# Substitutions in a minibinder against a GNAT family N-acetyltransferase

The starting design is an 83-residue minibinder that rests its strands, loops and a helix against a GNAT family N-acetyltransferase from unclassified Boseongicola.

Target sequence: MHSSRPVSFAGADRLIVPWVAQRIGMAPEDFRECTAMGVRMGDELLCGVVFNEFRPARFGSSMQATIVQERPGWATRTTLRDMFRYPFEQMGVVRLWVSTSRRNRRARRLAERLGFRLEGVARRAWDGQTDAHILSMFPEECRWTDRGRGQENGKEVRAEAA

Starting design: MLKPFKILEAIKKEPEDGVIEYNLKIEMEGEIYYVSVDYDLDTGEASFLPNEDPEWLDSNPVQPYLDPKEAVKKAEEYLEENS

In silico complex, binder last:
Amino acid sequence: MHSSRPVSFAGADRLIVPWVAQRIGMAPEDFRECTAMGVRMGDELLCGVVFNEFRPARFGSSMQATIVQERPGWATRTTLRDMFRYPFEQMGVVRLWVSTSRRNRRARRLAERLGFRLEGVARRAWDGQTDAHILSMFPEECRWTDRGRGQENGKEVRAEAA
Amino acid sequence: MLKPFKILEAIKKEPEDGVIEYNLKIEMEGEIYYVSVDYDLDTGEASFLPNEDPEWLDSNPVQPYLDPKEAVKKAEEYLEENS
């Protein structure tokens, strides 16, 4: 029994990008060209995600996500579908990846719970000193964007430059 | 606001990288929910993370109403009583 439901939203990069950057110890401008989404419950921001590092290649493109869970409870079928539809359906990437500090067990476990798989350790890559865990997901591995069930009423998520 | 709850079933996973994961079936206000809570053995902190299982996604929004440390404590008490 819930009194309110989490809701995903876009179009608020000026709010979300600095909010995410602060929580991972990064300058917001270092995301460069990016697009952000959030999940709120009422007026409270529970989770924010920044998508950047769009990179085309011969057989497809890739993109980075940075996901911060401030409070639990944000992940529902609808909010997860909205979050992953942007990279996999709207941008059409063949690879979505995340990077976490090797020391941040919670961030790695969050990524794994969302369906990312560890692919490697990037030495000194987190901040020039600390190793980073790199996890990735392919569109055919994503369980939140289900082609076999038909389309629900779709929410449009726009890619916006920061 | 935190709400009272009872443990109906608990599965404690083997520790991995200093964290114990508990998968819990709980009752809160007469309803059944499934939540996953991590306990960090180094810091003593507990936190809820999203359920992976599509069947249990609807339980995730109750997590803010639960105390994660209380969930771990109750899970351990349940497991001792049912070992």
């Amino acid at each position: 029994m819930h009194s309110s439901r989490p809701v995903s939203f876009a179009g608020a990069d000026r709010l979300i990008v600095p909010w995410v950057a602060q929580r991972i110890g990064m300058a917001p401008e270092d995301f460069r060209e990016c697009t952000a989404m959030g999940v709120r419950m009422g007026d409270e921001l529970l989770c924010g995600v920044v998508f950047n590092e769009f990179r085309p290649a011969r057989f497809g493109s890739s993109m980075q996500a940075t996901i911060v869970q401030e409070r639990p409870g944000w992940a529902t079928r609808t909010t997860l579908r909205d979050m992953f539809r942007y990279p996999f359906e709207q941008m059409g990437v063949v690879r979505l990846w995340v990077s976490t500090s090797r020391r941040n067990r919670r961030a790695r476990r969050l990524a794994e719970r969302l369906g990312f798989r560890l692919e490697g350790v990037a030495r000194r890559a987190w901040d020039g000193q600390t190793d980073a865990h790199i996890l990735s997901m392919f569109p055919e591995e994503c369980r939140w964007t289900d082609r076999g069930r038909g389309q629900e009423n779709g929410k449009e998520v726009r890619a916006e430059a920061a | 606001m935190l709400k009272p709850f009872k443990i109906l079933e608990a599965i404690k996973k083997e520790p991995e990288d200093g964290v114990i994961e508990y998968n819990l079936k709980i009752e809160m206000e007469g309803e059944i929910y499934y939540v996953s809570v991590d306990y960090d053995l180094d810091t003593g902190e507990a936190s809820f993370l999203p359920n992976e299982d599509p069947e249990w996604l609807d339980s995730n929004p109750v997590q803010p109403y639960l105390d994660p440390k209380e969930a771990v404590k109750k899970a351990e008490e349940y497991l001792e009583e049912n070992s």

The binder's Glu21, Asp38, Asp40, Asp42 and Glu52 form salt bridges along a helical stretch of the target bearing Arg105, Arg109 and Arg113. Binder Leu49 and Pro50 lie against target Leu110, while the binder's first helix covers target residues around Pro72 and Thr76.

All structures here, like all gains, losses and neutral effects, are computational estimates rather than measurements. Each variant is made from the template, the best design so far.

1. Binder Glu29 sits in a loop with no lasting target contact. Would the Glu29Met variant bind less well than the template? No, it is predicted to bind about as well, and the template stays. Methionine finds no steady partner either, although binder Ser47 now meets target Arg106.

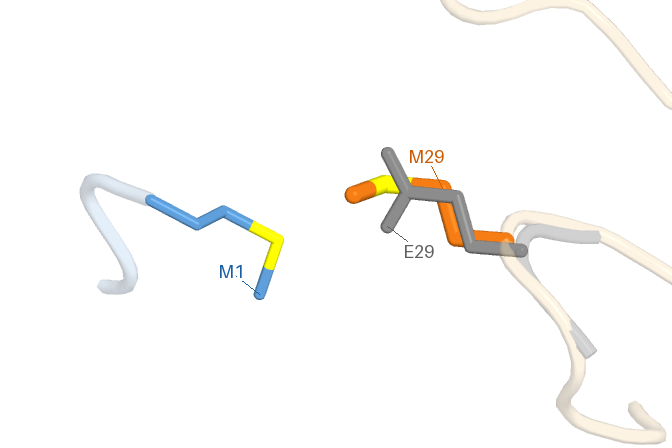
Glu29Met near target Met1, with the old side chain gray, the new one orange and target residues blue. Here and below, any dashes link polar atoms that lie close in one sampled model; the description keeps to bonds found in a majority of the models.

2. Asn60, in the binder's first helix, hydrogen-bonds to the backbone of target Ala75. Does Asn60Phe make this a weaker binder? No, predicted binding is essentially unchanged, and asparagine stays. The ring lies against target Ser3, Ser4 and Arg5, and further contacts form with target Gly73 and Arg106. The added packing may offset the lost hydrogen bond.

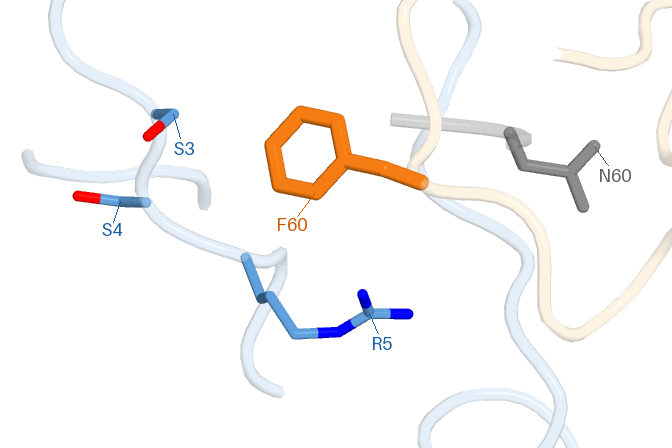
Asn60Phe with target Ser3, Ser4 and Arg5, the old binder overlaid on the new pose.

3. Does Glu29Asp, shortening the binder's unengaged loop residue, weaken the interaction? No, the modelled interaction is essentially unaffected, and the template stands. Aspartate keeps the charge and likewise has no steady contact, which probably explains the indifference.

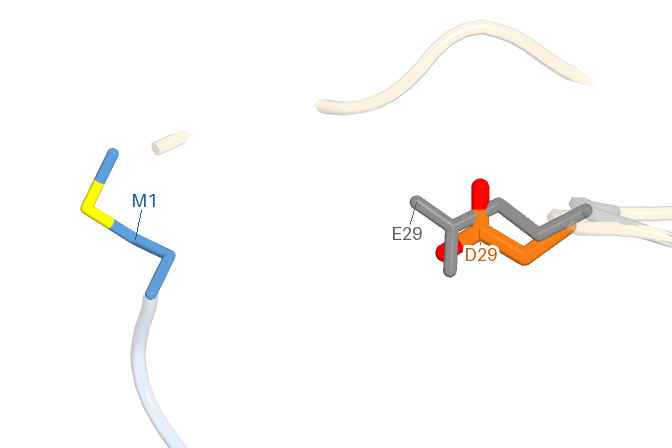
Glu29Asp with target Met1.

4. Glu21, on the binder's second strand, forms salt bridges with target Arg109 and Arg113. Does Glu21Asp strengthen binding? No, predicted binding gets weaker, so glutamate stays. Both bridges survive, but binder Asp38 stops packing against Arg109. The shorter acid may hold the arginines in less favorable positions.

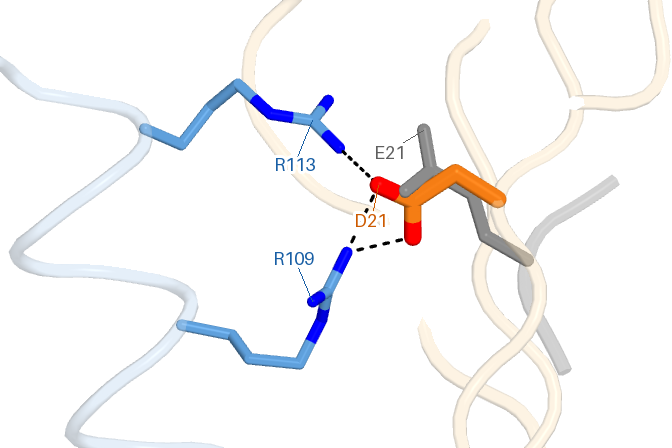
Glu21Asp with target Arg109 and Arg113.

5. Pro54, in a binder loop, only grazes target Arg77. Would the Pro54Glu variant bind less well than the template? No, it is predicted to bind better, and it becomes the template. Glutamate forms salt bridges with target Arg77 and Arg149. The gain plausibly comes from placing a negative charge within reach of positive ones that proline cannot pair with.

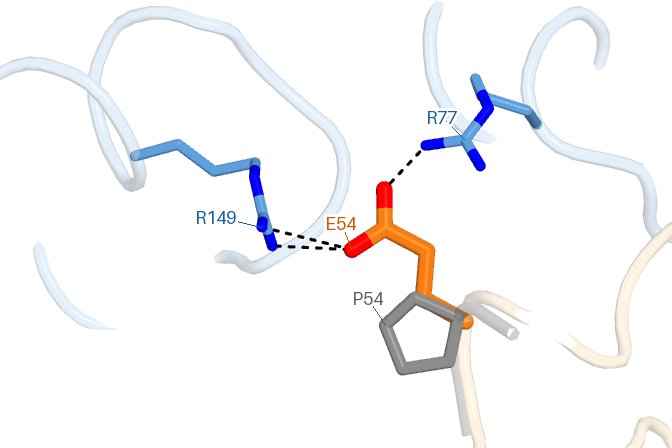
Pro54Glu with target Arg77 and Arg149.

6. Gln63, in the binder's first helix, rests on target Pro72 and hydrogen-bonds to the backbone of Gly73. Does Gln63Met make this a weaker binder? Yes, far weaker by prediction, and it is set aside. Methionine keeps the Pro72 contact but lacks the amide for that bond. Packing also lapses between binder Glu52 and target Arg113, and between binder Leu57 and target Thr76, so the cost may be spread across the interface.

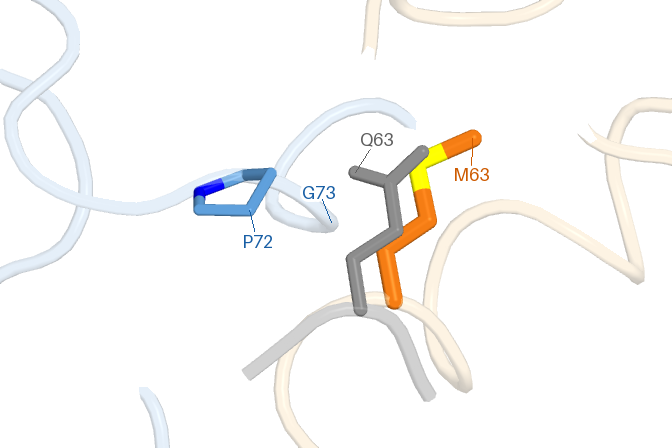
Gln63Met with target Pro72 and Gly73.

7. Pro61, in the same binder helix, touches target Pro6 and Thr76. Does Pro61Leu weaken the interaction? Yes, the computed interaction weakens, and proline stays. Leucine touches the same residues, while binder Pro64 loses a backbone hydrogen bond to target Arg71. These contacts alone do not settle the cause.

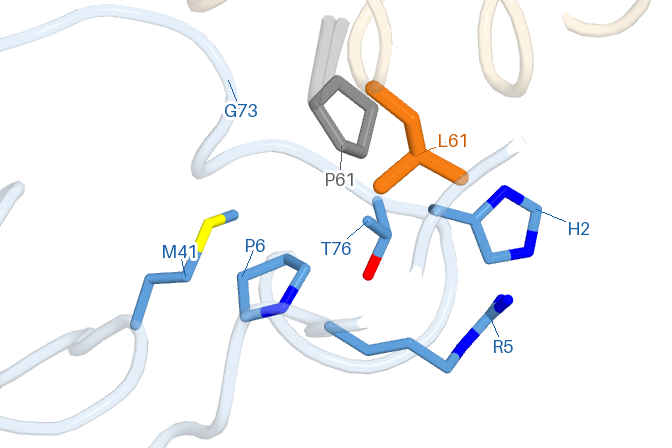
Pro61Leu among target His2, Arg5, Pro6, Met41, Gly73 and Thr76.

8. Binder loop residue Pro50 nestles against target Ala75 and Leu110 and makes a backbone hydrogen bond to Arg113. Does Pro50Ile strengthen binding? No, predicted binding gets much weaker, and the template stands. Isoleucine keeps those contacts and adds target Trp74 and Leu114. However, binder Val19, Phe48 and Leu49 lose their respective contacts with target Arg109, Gln69 and Leu110. The extra bulk seems to unseat the neighboring strands.

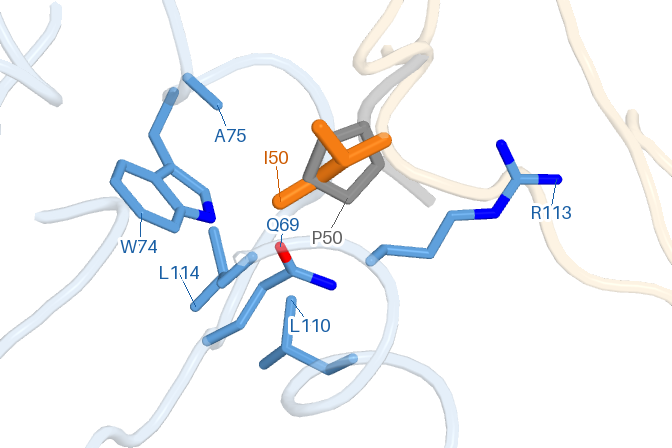
Pro50Ile with target Gln69, Trp74, Ala75, Leu110, Arg113 and Leu114.

9. Would the Gln63Tyr variant, replacing the binder glutamine that engages target Pro72 and Gly73, bind less well? Yes, it is expected to bind far less well, so glutamine stays. Tyrosine touches both residues but makes no hydrogen bond to Gly73, and the binder shifts. Its Leu57 and Pro61 leave target Thr76, and its Pro64 leaves target Pro72. The ring probably fits poorly where the slimmer amide sits.

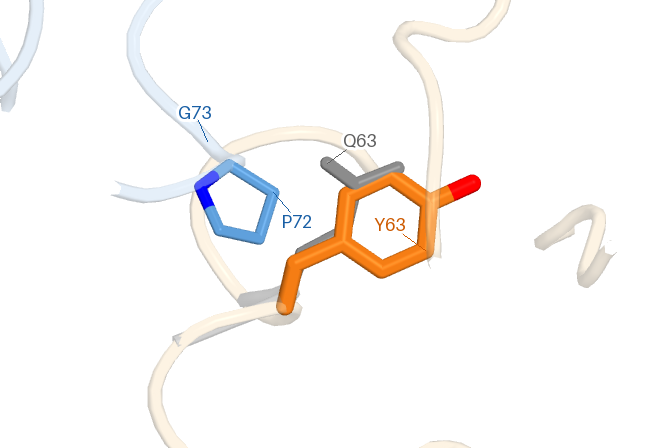
Gln63Tyr with target Pro72 and Gly73.

10. Does Pro61Ile, at the binder proline touching target Pro6 and Thr76, make this a weaker binder? No, computed binding is about the same, and the template is retained. Isoleucine keeps only Pro6, while binder Pro50 gains target Trp74. The bond from binder Pro64 to target Arg71 disappears here too, so its loss alone cannot explain the leucine result.

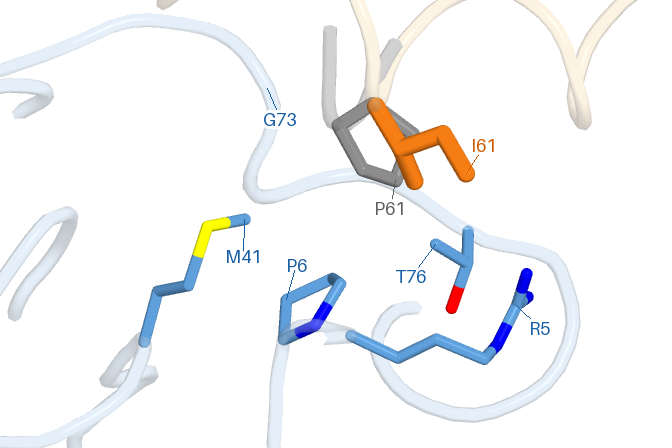
Pro61Ile among target Arg5, Pro6, Met41, Gly73 and Thr76.

11. Glu52, in a binder loop, lies along target Arg113 and forms a salt bridge with it. Does Glu52Ser weaken the interaction? Yes, the modelled interaction weakens greatly, and glutamate stays. Serine scarcely reaches Arg113, and the binder moves. New contacts form with target Ala75, Arg143 and Trp144, but binder Glu21 loses its bridge to Arg109, Leu57 its packing on Arg77, and Asn60 its bond to Ala75. The long acid appears to anchor the whole arrangement.

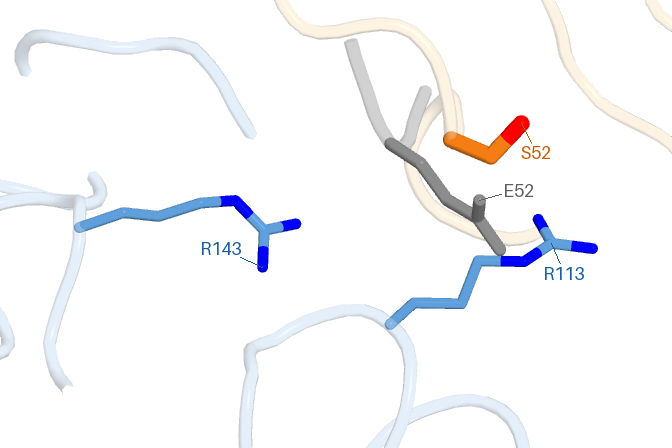
Glu52Ser with target Arg113 and Arg143.

12. Does Pro50Leu, at the binder proline contacting target Ala75, Leu110 and Arg113, strengthen binding? No, predicted binding gets much weaker, and proline remains. Leucine keeps those partners and adds target Trp74, while binder Gln63 and Tyr65 gain packing on target Gly73 and Met41. Yet binder Val19, Phe48 and Leu49 lose the same contacts as with isoleucine, suggesting that this site has little spare room.

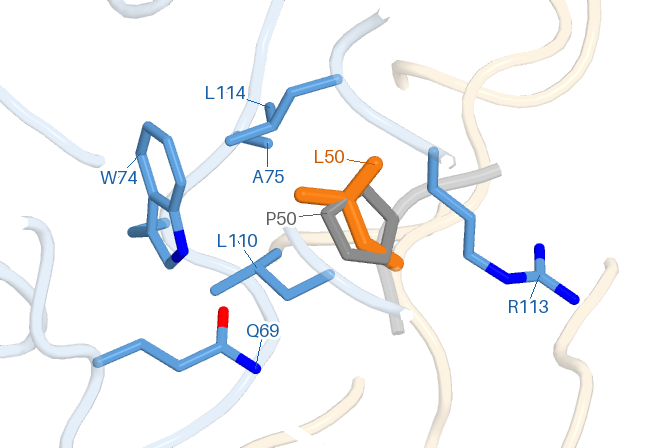
Pro50Leu with target Gln69, Trp74, Ala75, Leu110, Arg113 and Leu114.

13. Pro64, in the binder's first helix, sits against target Pro72 and Gly73 and makes a backbone hydrogen bond to Arg71. Would the Pro64Ala variant bind less well? No, it is predicted to bind better, and it becomes the template. Alanine keeps the Arg71 bond and packs against target Met41 instead. Removing the ring may let the helix settle more comfortably. Binder Gln63 loses its bond to Gly73, so that bond alone is unlikely to explain the preference for glutamine.

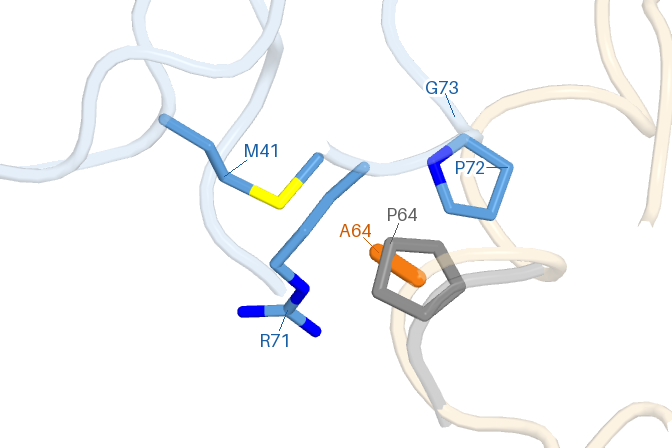
Pro64Ala with target Met41, Arg71, Pro72 and Gly73.

14. Gly18, in a binder loop, just brushes target Arg105. Does Gly18Val make this a weaker binder? Yes, much weaker in the prediction, and glycine stays. Valine packs against Arg105, but binder Asp17 loses its backbone hydrogen bond to that arginine. Glycine may permit a loop shape that branched valine resists.

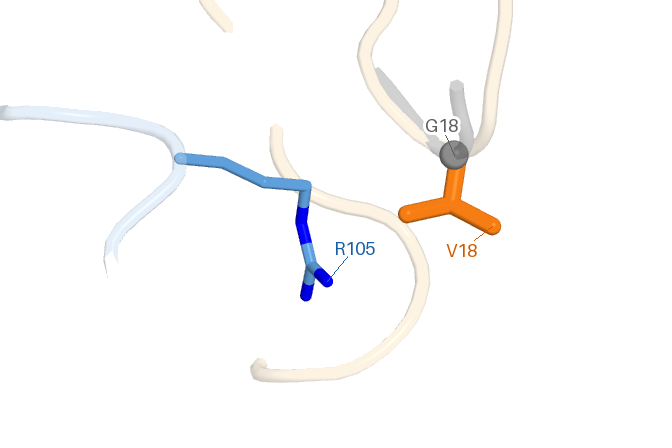
Gly18Val with target Arg105.

15. In the current template, binder Glu29 makes glancing contact with target Met1. Does Glu29Asp weaken the interaction in this setting? No, the computed interaction is essentially unaffected, and the template stands. Aspartate is similarly marginal against Met1, probably too peripheral to matter.

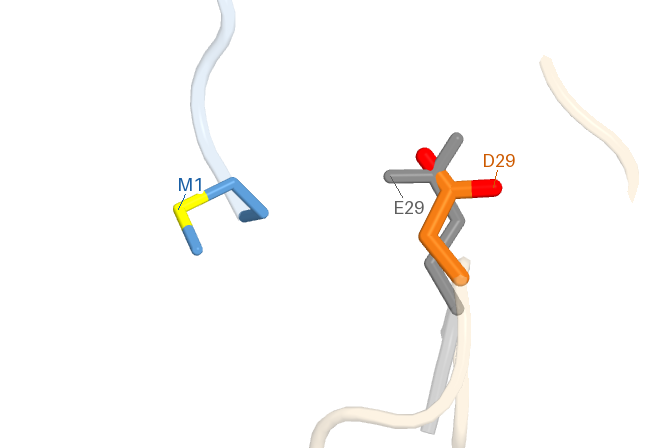
Glu29Asp beside target Met1.

The best design carries Pro54Glu and Pro64Ala. It is predicted to bind far better than the starting design, with a confidently modelled interface.

Final design: MLKPFKILEAIKKEPEDGVIEYNLKIEMEGEIYYVSVDYDLDTGEASFLPNEDEEWLDSNPVQAYLDPKEAVKKAEEYLEENS

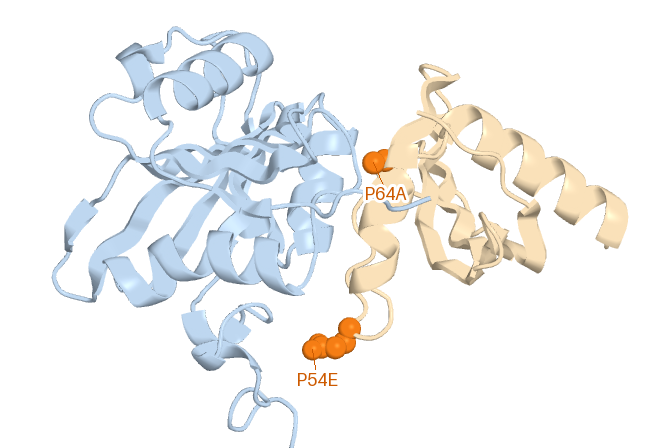
The final complex, with the target pale blue, the binder pale orange and the Pro54Glu and Pro64Ala side chains as orange spheres.

What, then, does this target want? The predictions favor acids facing its arginines: binder Asp40 and Asp42 at Arg105, Glu21 and Asp38 at Arg109, Glu21 and Glu52 at Arg113, and Glu54 at Arg77. Reach seems to matter alongside charge, since glutamate outperforms aspartate at position 21. Binder Val19, Phe48, Leu49 and Leu57 supply nonpolar packing, though no variant tests them directly.

Elsewhere on the binder, the predictions favor glycine at 18, compact proline at 50, polar glutamine at 63 and small alanine at 64. Position 29 tolerates both replacements tried, 60 accepts phenylalanine, and 61 accepts isoleucine but fares worse with leucine. The predictions argue against trimming the glutamates at 21 and 52, putting methionine or tyrosine at 63, and adding bulk at 18 or 50, where new local contacts come at the expense of neighboring ones.